# An antibody Fv against a plasmid maintenance system killer protein

An arginine, flanked by a lysine and an aspartate in a surface loop, marked the binding site on this plasmid maintenance system killer protein from Spirosomataceae. A structure prediction model supplied every structure and binding outcome described here, and none was measured.

Target sequence, possibly one domain of the protein: MIIEFDNDDLYNYYLGSFKGKPKFPMAVQNQFRKVVSLFQTASSFSEIKKINSLRIHPLKRDLMGYYSARINDQYRLIFELKSEENGDEVLEIIIIEDLTDYH

Starting heavy-chain and light-chain variable domains: VH: QVQLLQGGAGLLKPSETLSLTCAVYGGSSDDFDLSWIRQPPGKGLEWIGEIDDEGSTIYNPSLESRISISVDTSKNQVFLRVRFVTAADTAVYFCSGDGEDGGVIVRFAIWGQGTMVTVSS VL: DIVMTQSPLSLPVTPGEPASISCRSSQSYVNRFGRQLLVWYLQKPGQAPHLLIYLASNRASGVPGRFSGSGSGTDFTLKISRVEVEDVGVYYCMQISRTQDTFGQGTKLEIK

The predicted pose of the binder on its target:
């Protein structure tokens, strides 16, 4: 799937080019990169929803339009799914928004 | 494809309890959030409250003392109760669910057909 | 509590002409990512409402391209670039918050 970032820090973490004080333990950064790479290589959103360890679920109320995926017991990835039509094909785009601790 | 089917119209006297049912077809009542929304004749829509996929409820603060929403997962049905009705509760009552649109869960994407409820004066 | 105010309440339009419906909220509400939690519905005569626009500007599946939503803060607009006869009905905006959903009063679009 196509991956976009609405968070420059997370984009830099994904590339391994983040400069500044780390906001996340290295284990969390490594798992974040693994999950994003898994989203990138998957052919559809329905494929990644079948991965039980990610616990992908839609968010509600003030976070309508977003999903959560598990990074570890303390952190989750928040993202948006968009669909774009290209002729008869539907392209799925994941927009990475936030990496945050559980509430 | 999820569908919501409501019961027929009702006639109530003041102070009675309104009871409505929303049956879920093509899905499970515990797979998505369900709300009740009402519309007085010739007037706009008013959100009454919701029950989520875990059974937790949130109600419109102006109605909270009089309403309850519940679910029977064995019957795949959601219920609305409104106590101490008055003529002001005369409306078409809709059940509505959150649903998928382009891979996004969107508020009130699925609607029942509506149930007319009349409270006599 | 949030109050949603629509303008106009009645909108007679000649087919082929544009239409614009305003929705104003009593207070600004955005999620922590800055997205507006505003939704538009159309209720055609004798039907339940159906979804048009979500997150202020996202067109729902199957909604014709002549419909567009815009706005931020407290002021939101639904536009129809060329009104068609099947567009008649009552248009509602709705604001989602953490604790409740609030509809505007509705705008009745009619063919004159």
């Amino acid at each position: 799937m196509i991956i976009e970032f609405d968070n420059d820090d997370l984009y830099n973490y994904y590339l391994g080019s983040f400069k500044g004080k780390p906001k996340f333990p290295m284990a969390v950064q490594n798992q974040f990169r693994k999950v994003v790479s898994l989203f990138q290589t998957a052919s559809s959103f329905s494929e990644i929803k079948k991965i039980n360890s990610l616990r992908i679920h839609p968010l509600k109320r003030d976070l309508m339009g977003y999903y959560s995926a598990r990074i570890n017991d303390q952190y989750r990835l928040i993202f948006e799914l968009k669909s774009e039509e290209n002729g008869d094909e539907v392209l799925e785009i994941i927009i990475i928004e936030d990496l945050t601790d559980y509430h | 494809q999820v569908q919501l089917l409501q019961g027929g119209a009702g006639l109530l006297k003041p102070s009675e309890t309104l009871s409505l049912t929303c049956a879920v077809y093509g899905g499970s009542s515990d797979d998505f959030d369900l709300s009740w929304i009402r519309q007085p004749p010739g007037k706009g829509l008013e959100w009454i409250g919701e029950i989520d996929d875990e059974g937790s409820t949130i109600y419109n603060p102006s109605l909270e003392s009089r309403i309850s929403i519940s679910v029977d997962t064995s019957k795949n049905q959601v219920f609305l109760r409104v106590r101490f009705v008055t003529a002001a509760d005369t409306a078409v009552y809709f059940c509505s669910g959150d649903g998928e649109d382009g891979g996004v869960i969107v508020r009130f994407a699925i609607w029942g057909q509506g149930t007319m409820v009349t409270v006599s004066s | 509590d949030i109050v949603m105010t629509q303008s106009p309440l009645s909108l007679p339009v000649t087919p082929g002409e544009p239409a614009s419906i305003s929705c104003r909220s009593s207070q600004s509400y955005v999620n922590r990512f800055g997205r507006q939690l505003l939704v538009w519905y159309l209720q055609k005569p004798g039907q339940a409402p159906h979804l048009l626009i979500y997150l202020a500007s996202n067109r729902a599946s199957g909604v014709p391209g002549r419909f567009s939503g815009s706005g931020s803060g407290t002021d939101f607009t639904l536009k129809i670039s060329r009104v068609e006869v099947e567009d008649v009905g009552v248009y509602y905006c709705m604001q989602i918050s953490r604790t409740q959903d609030t509809f505007g009063q509705g705008t009745k679009l009619e063919i004159k």

Residues are numbered sequentially along each chain, without an antibody numbering scheme. At the start, the target's Arg61 formed salt bridges with heavy-chain Glu50 and light-chain Asp101 and hydrogen-bonded to the CDR-L3 backbone. Heavy-chain aspartates paired with the target's Lys60, while CDR-L1 covered its Asp62 and Leu63. Each variant was built on the best design so far and compared with it.

## CDR-H3 and the light-chain loops

Heavy-chain R107S was predicted to be neutral. Arg107, in CDR-H3, had placed a positive charge near the target's Arg61, whereas serine only grazed Arg61 and Met64. Any relief from repulsion may have been offset by the loss of a backbone hydrogen bond from light-chain Gln100 to Arg61. The substitution was not kept.

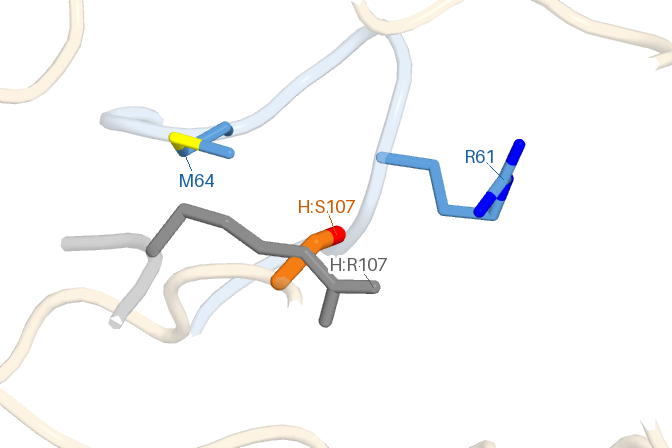
Heavy-chain R107S near target Arg61 and Met64, with the old side chain in gray, the new one in orange and target residues in blue. Only one of the repeated predictions is pictured each time, with dashes for its possible hydrogen bonds; the text counts only contacts that most of the models share.

Light-chain F33I/S97G/R98D was predicted to bind about as well as the starting design. In CDR-L1, Phe33 had rested against the target's Leu63, Tyr66, Ile78, Glu97 and Asp98, and the smaller isoleucine no longer reached Ile78 or Asp98. In CDR-L3, positions 97 and 98 lost their backbone hydrogen bonds to the target's Arg61 and the salt bridge to its Asp62. New contacts elsewhere, including a hydrogen bond from light-chain Arg35 to target Tyr66, may have compensated. The starting design stayed in place.

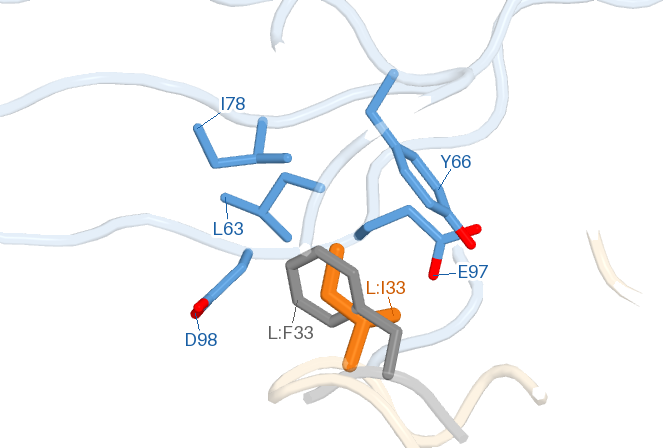
Light-chain F33I with target Leu63, Tyr66, Ile78, Glu97 and Asp98.

Heavy-chain G103T with light-chain N31L/R32K was computed to be unfavorable. The backbone of Gly103, in CDR-H3, had hydrogen-bonded to the target's Tyr67. In CDR-L1, Asn31 had bonded to the backbone of target Asp62, which a leucine side chain cannot do, and Arg32 had lain near target Arg76. The variant could not be placed reliably on the target, so there were no new contacts to explain the result, and it was dropped.

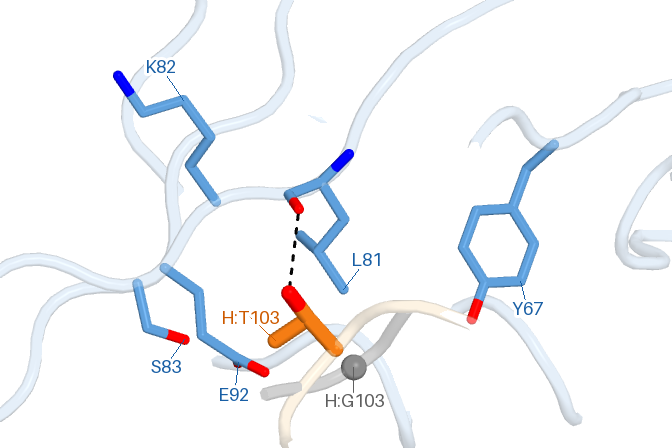
Heavy-chain G103T with target Tyr67, Leu81, Lys82, Ser83 and Glu92.

## The light chain over the target's loop and strands

Light-chain F33Y was predicted to bind more tightly. Tyrosine preserved the phenylalanine's contacts with the target's Leu63, Tyr66, Ile78, Glu97 and Asp98, and added a hydrogen bond to Asp98. This patch combines nonpolar side chains with acidic ones, which probably suited an aromatic ring tipped with a hydroxyl. The variant became the best design so far.

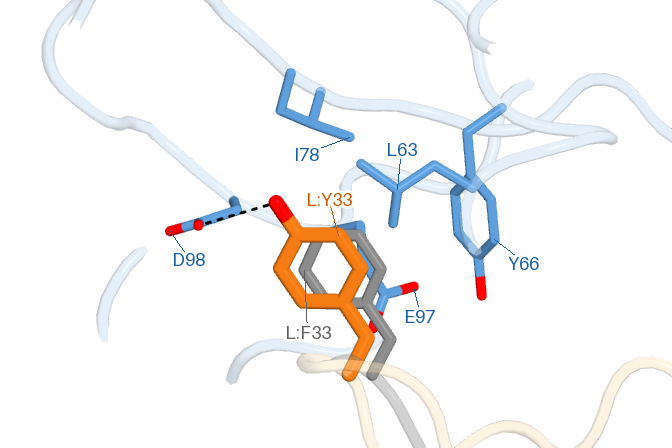
Light-chain F33Y with target Leu63, Tyr66, Ile78, Glu97 and Asp98.

Light-chain S97T was predicted to be beneficial and was carried forward. Like serine, threonine hydrogen-bonded to the target's Arg61 through its backbone, so its own contacts did not explain the gain. Light-chain Tyr29 acquired a hydrogen bond to target Asp62, which suggested that the branched side chain acted indirectly, perhaps by settling the neighboring loops.

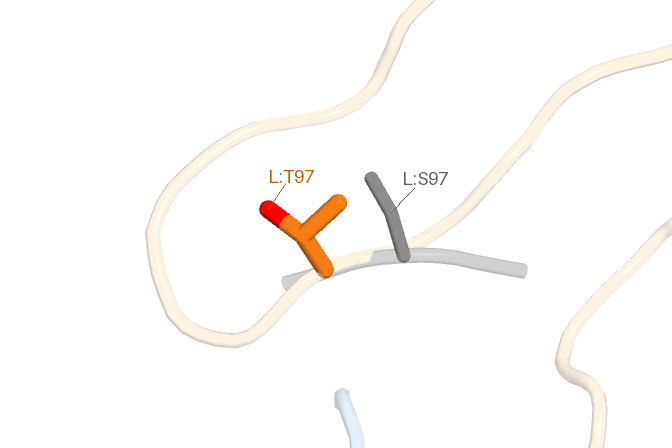
Light-chain S97T, with no target residue near enough to be drawn.

Heavy-chain R107Y with light-chain N31Y/Y33H was expected to be a much weaker binder. Tyr107 replaced a like-charge approach with contacts to the target's Lys60 and Met64 and a hydrogen bond to the Arg61 backbone. However, Tyr31 lost the asparagine's bond to the target's Asp62 backbone, and His33 held only target Glu97, giving up the rest of the patch. The CDR-L1 losses were a plausible cause, though no substitution was tested alone. All three were discarded.

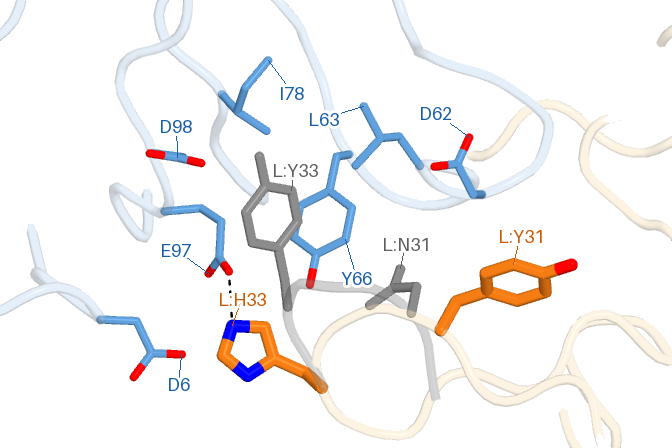
Light-chain N31Y/Y33H with target Asp6, Asp62, Leu63, Tyr66, Ile78, Glu97 and Asp98.

## The heavy-chain loops and their light-chain neighbors

Heavy-chain D30S left predicted binding essentially unchanged and was not adopted. Neither aspartate nor serine at this CDR-H1 position made a lasting contact with the target, so the charge apparently mattered little.

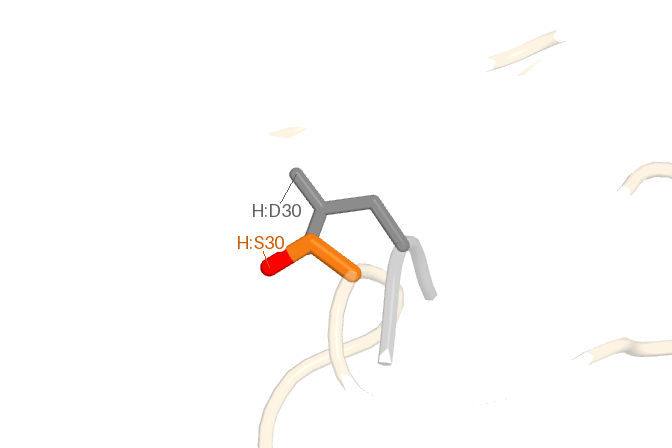
Heavy-chain D30S, with no target residue within drawing range.

Heavy-chain I105E with light-chain L37T/R98P was predicted to bind better. In CDR-H3, Ile105 had touched the target's Pro58 and Lys60. Glu105 kept Pro58 and took over the backbone hydrogen bond to target Tyr67 from heavy-chain Gly103. The target's Lys49 was newly engaged by the Gly103 backbone and by a salt bridge from heavy-chain Glu100.

In CDR-L1, Thr37 retained the leucine's contact with target Asp62 but let go of Met64. In CDR-L3, Arg98 had by then only rested against Asp62, and proline did the same while adding a backbone hydrogen bond to target Arg61. A rearranged CDR-H3 and a stiffer CDR-L3 could both have helped, but their shares could not be separated. All three substitutions entered the best design so far.

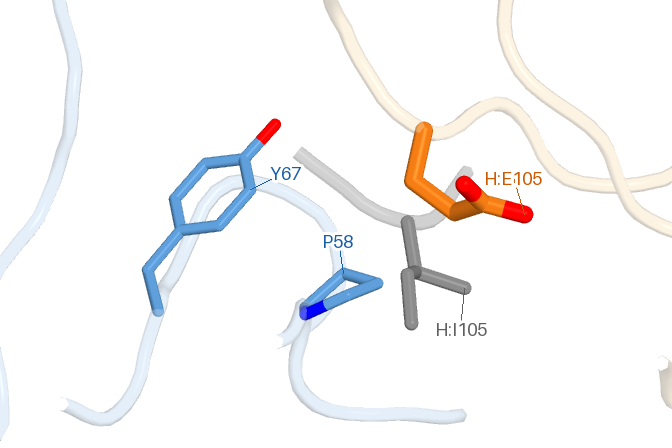
Heavy-chain I105E with target Pro58 and Tyr67, the old binder laid onto the new pose.

Heavy-chain R107N was predicted to be neutral. Asparagine removed the positive charge near the target's Arg61 and only brushed Arg61 and Met64. Meanwhile, the salt bridge to target Lys60 passed from heavy-chain Asp33 and Asp53 to heavy-chain Asp98. As with serine, removing the charge brought no evident benefit, and Arg107 stayed.

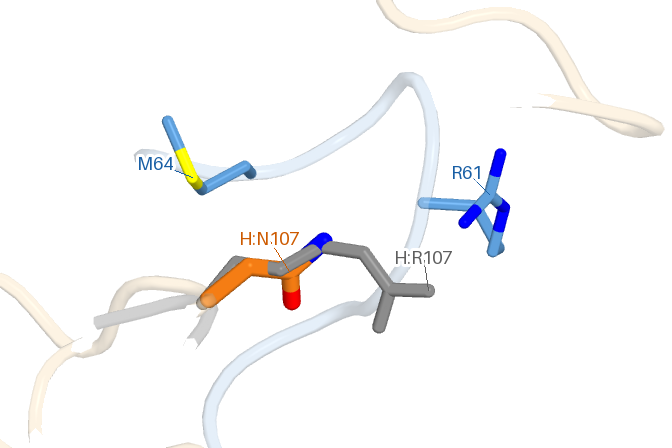
Heavy-chain R107N beside target Arg61 and Met64.

## Around target residues Arg61 to Tyr66

Light-chain Q100R was computed to be neither favorable nor unfavorable, and was not kept. Both residues hydrogen-bonded to the target's Arg61 through the CDR-L3 backbone, which probably explained why the side chain made so little difference.

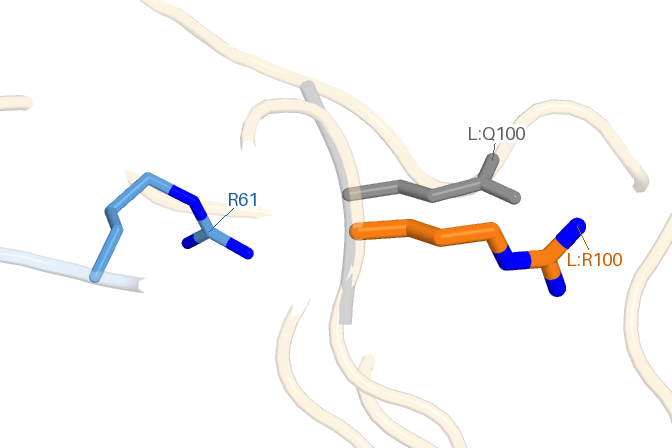
Light-chain Q100R with target Arg61.

Heavy-chain G102K/R107N with light-chain A60L was expected to be a binder of similar strength. Position 102 in CDR-H3 and position 60 in CDR-L2 had no persistent target contact before or after, and Asn107 again only skimmed the target's Arg61 and Met64. Heavy-chain Gly103 switched its backbone bond from target Lys49 back to Tyr67, apparently an even trade. The best design so far was unchanged.

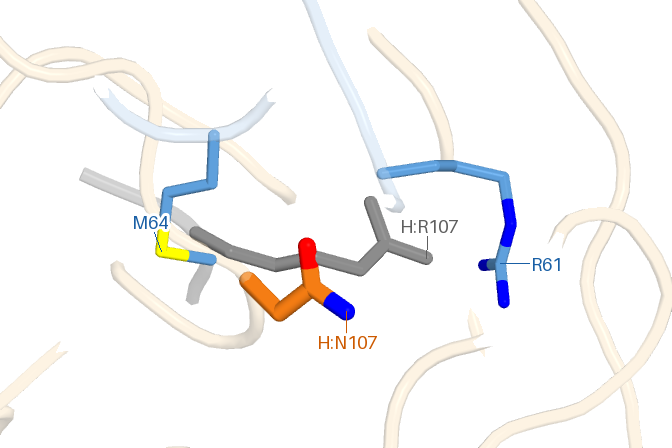
Heavy-chain R107N, from the combined variant, with target Arg61 and Met64.

Light-chain N31I/T37R/R59Y was predicted to be strongly deleterious. Isoleucine stayed against the target's Asp62 and Leu63 but lacked Asn31's hydrogen bonds to the Asp62 backbone and to Tyr66. Arg37 reached further than threonine, touching target Leu63 and Tyr66 and bonding to the backbones of Asp62 and Met64. In CDR-L2, Tyr59 lost the arginine's faint contact with target Glu85. Losing the asparagine or crowding a long, charged side chain into the interface might have outweighed the new bonds. The variant was set aside.

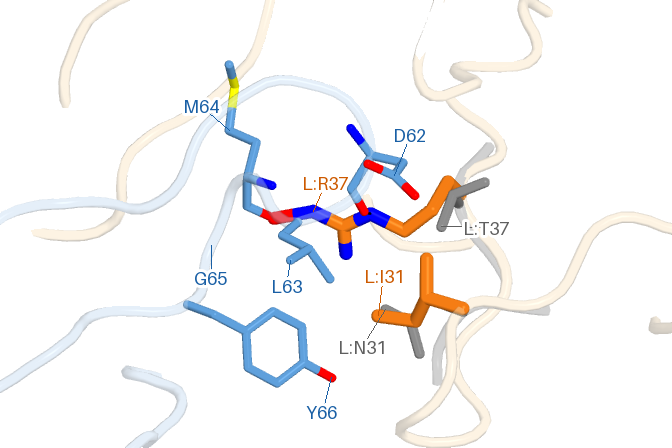
Light-chain N31I/T37R with target Asp62, Leu63, Met64, Gly65 and Tyr66.

## The target's Lys60, Arg61 and Asp62

Heavy-chain D53K made no real difference to predicted binding. The CDR-H2 aspartate had formed a salt bridge with the target's Lys60, while lysine made no stable contact. Heavy-chain Asp33 still paired with Lys60, which may have made Asp53 dispensable. The substitution was not taken forward.

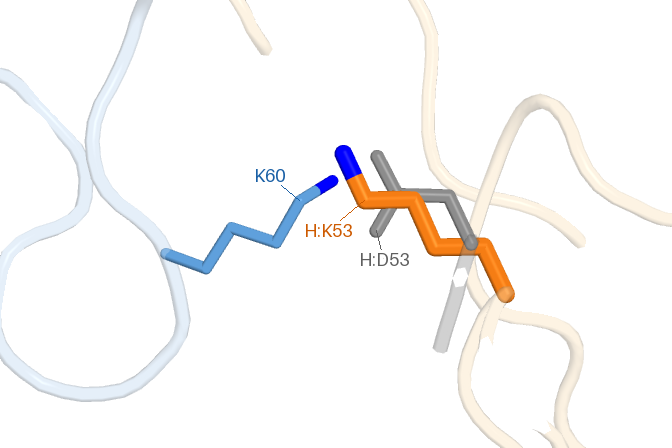
Heavy-chain D53K with target Lys60.

Light-chain I96E was predicted to bind more weakly. Ile96, in CDR-L3, had lain against the target's Arg61 and Asp62. Glutamate gained a salt bridge to Arg61 but lost the Asp62 contact. Since Arg61 already had acidic partners, another may not have repaid the cost of burying a charge near them and Asp62. Isoleucine was retained.

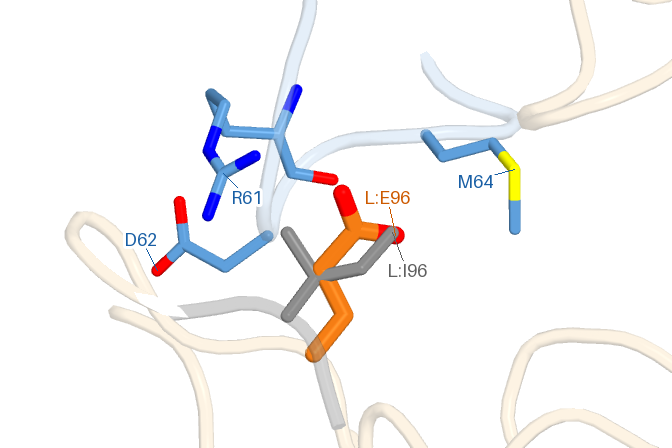
Light-chain I96E with target Arg61, Asp62 and Met64.

Heavy-chain G103A/E105M with light-chain N31D was predicted to bind worse and was not kept. Ala103 touched the target's Leu81 in place of bonding to Lys49, and Met105 traded target Pro58 and Tyr67 for Met64. Asp31 kept only target Leu63, losing the hydrogen bonds to Asp62 and Tyr66, perhaps because it faced another aspartate. Any of these losses could have contributed.

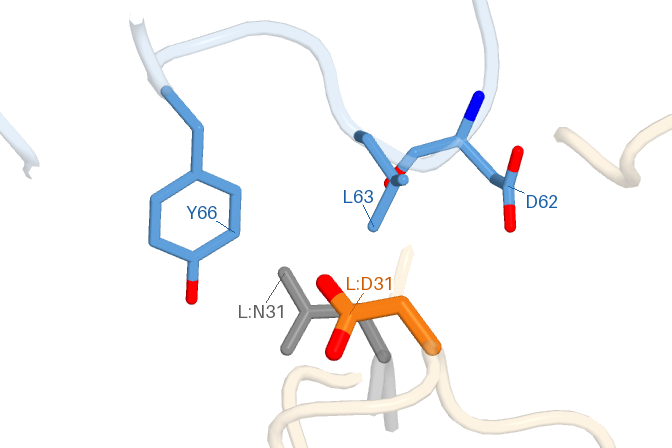
Light-chain N31D with target Asp62, Leu63 and Tyr66.

## The final design

The best design overall combined heavy-chain I105E with light-chain F33Y/L37T/S97T/R98P. It was predicted to bind far more tightly than the starting design, with a confidently modelled interface.

Final sequences: VH: QVQLLQGGAGLLKPSETLSLTCAVYGGSSDDFDLSWIRQPPGKGLEWIGEIDDEGSTIYNPSLESRISISVDTSKNQVFLRVRFVTAADTAVYFCSGDGEDGGVEVRFAIWGQGTMVTVSS VL: DIVMTQSPLSLPVTPGEPASISCRSSQSYVNRYGRQTLVWYLQKPGQAPHLLIYLASNRASGVPGRFSGSGSGTDFTLKISRVEVEDVGVYYCMQITPTQDTFGQGTKLEIK

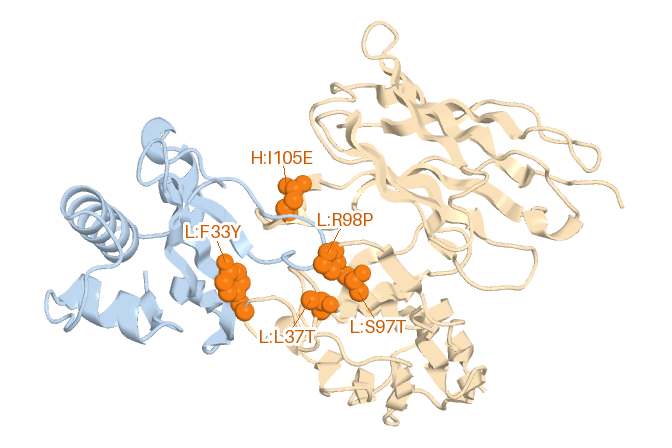
The whole final complex, with the target in pale blue, the binder in pale orange and side chains that differ from the start as orange spheres.

## What the predictions favored

The predictions favored an interface centered on the target's Arg61, held by acidic side chains at heavy-chain 50 and light-chain 101 and by the CDR-L3 backbone. Nonpolar isoleucine suited light-chain 96, and threonine was preferred to serine at light-chain 97. Light-chain Tyr33 covered the target's mixed nonpolar and acidic patch while bonding to its Asp98.

Heavy-chain Asp33 and Glu100 supplied negative charges for the target's Lys60 and Lys49, and light-chain Arg35 a positive one for its Glu80. Heavy-chain Glu105 and light-chain Thr37 and Pro98 were supported only as a set. Heavy-chain 30, 53 and 107 and light-chain 100 tolerated the single substitutions tried, without gain.

The predictions argued against adding an acid at light-chain 96. They also suggested keeping the small, hydrogen-bonding light-chain Asn31 and the flexible heavy-chain Gly103. Every variant that replaced either was predicted to bind worse, although each carried other substitutions too.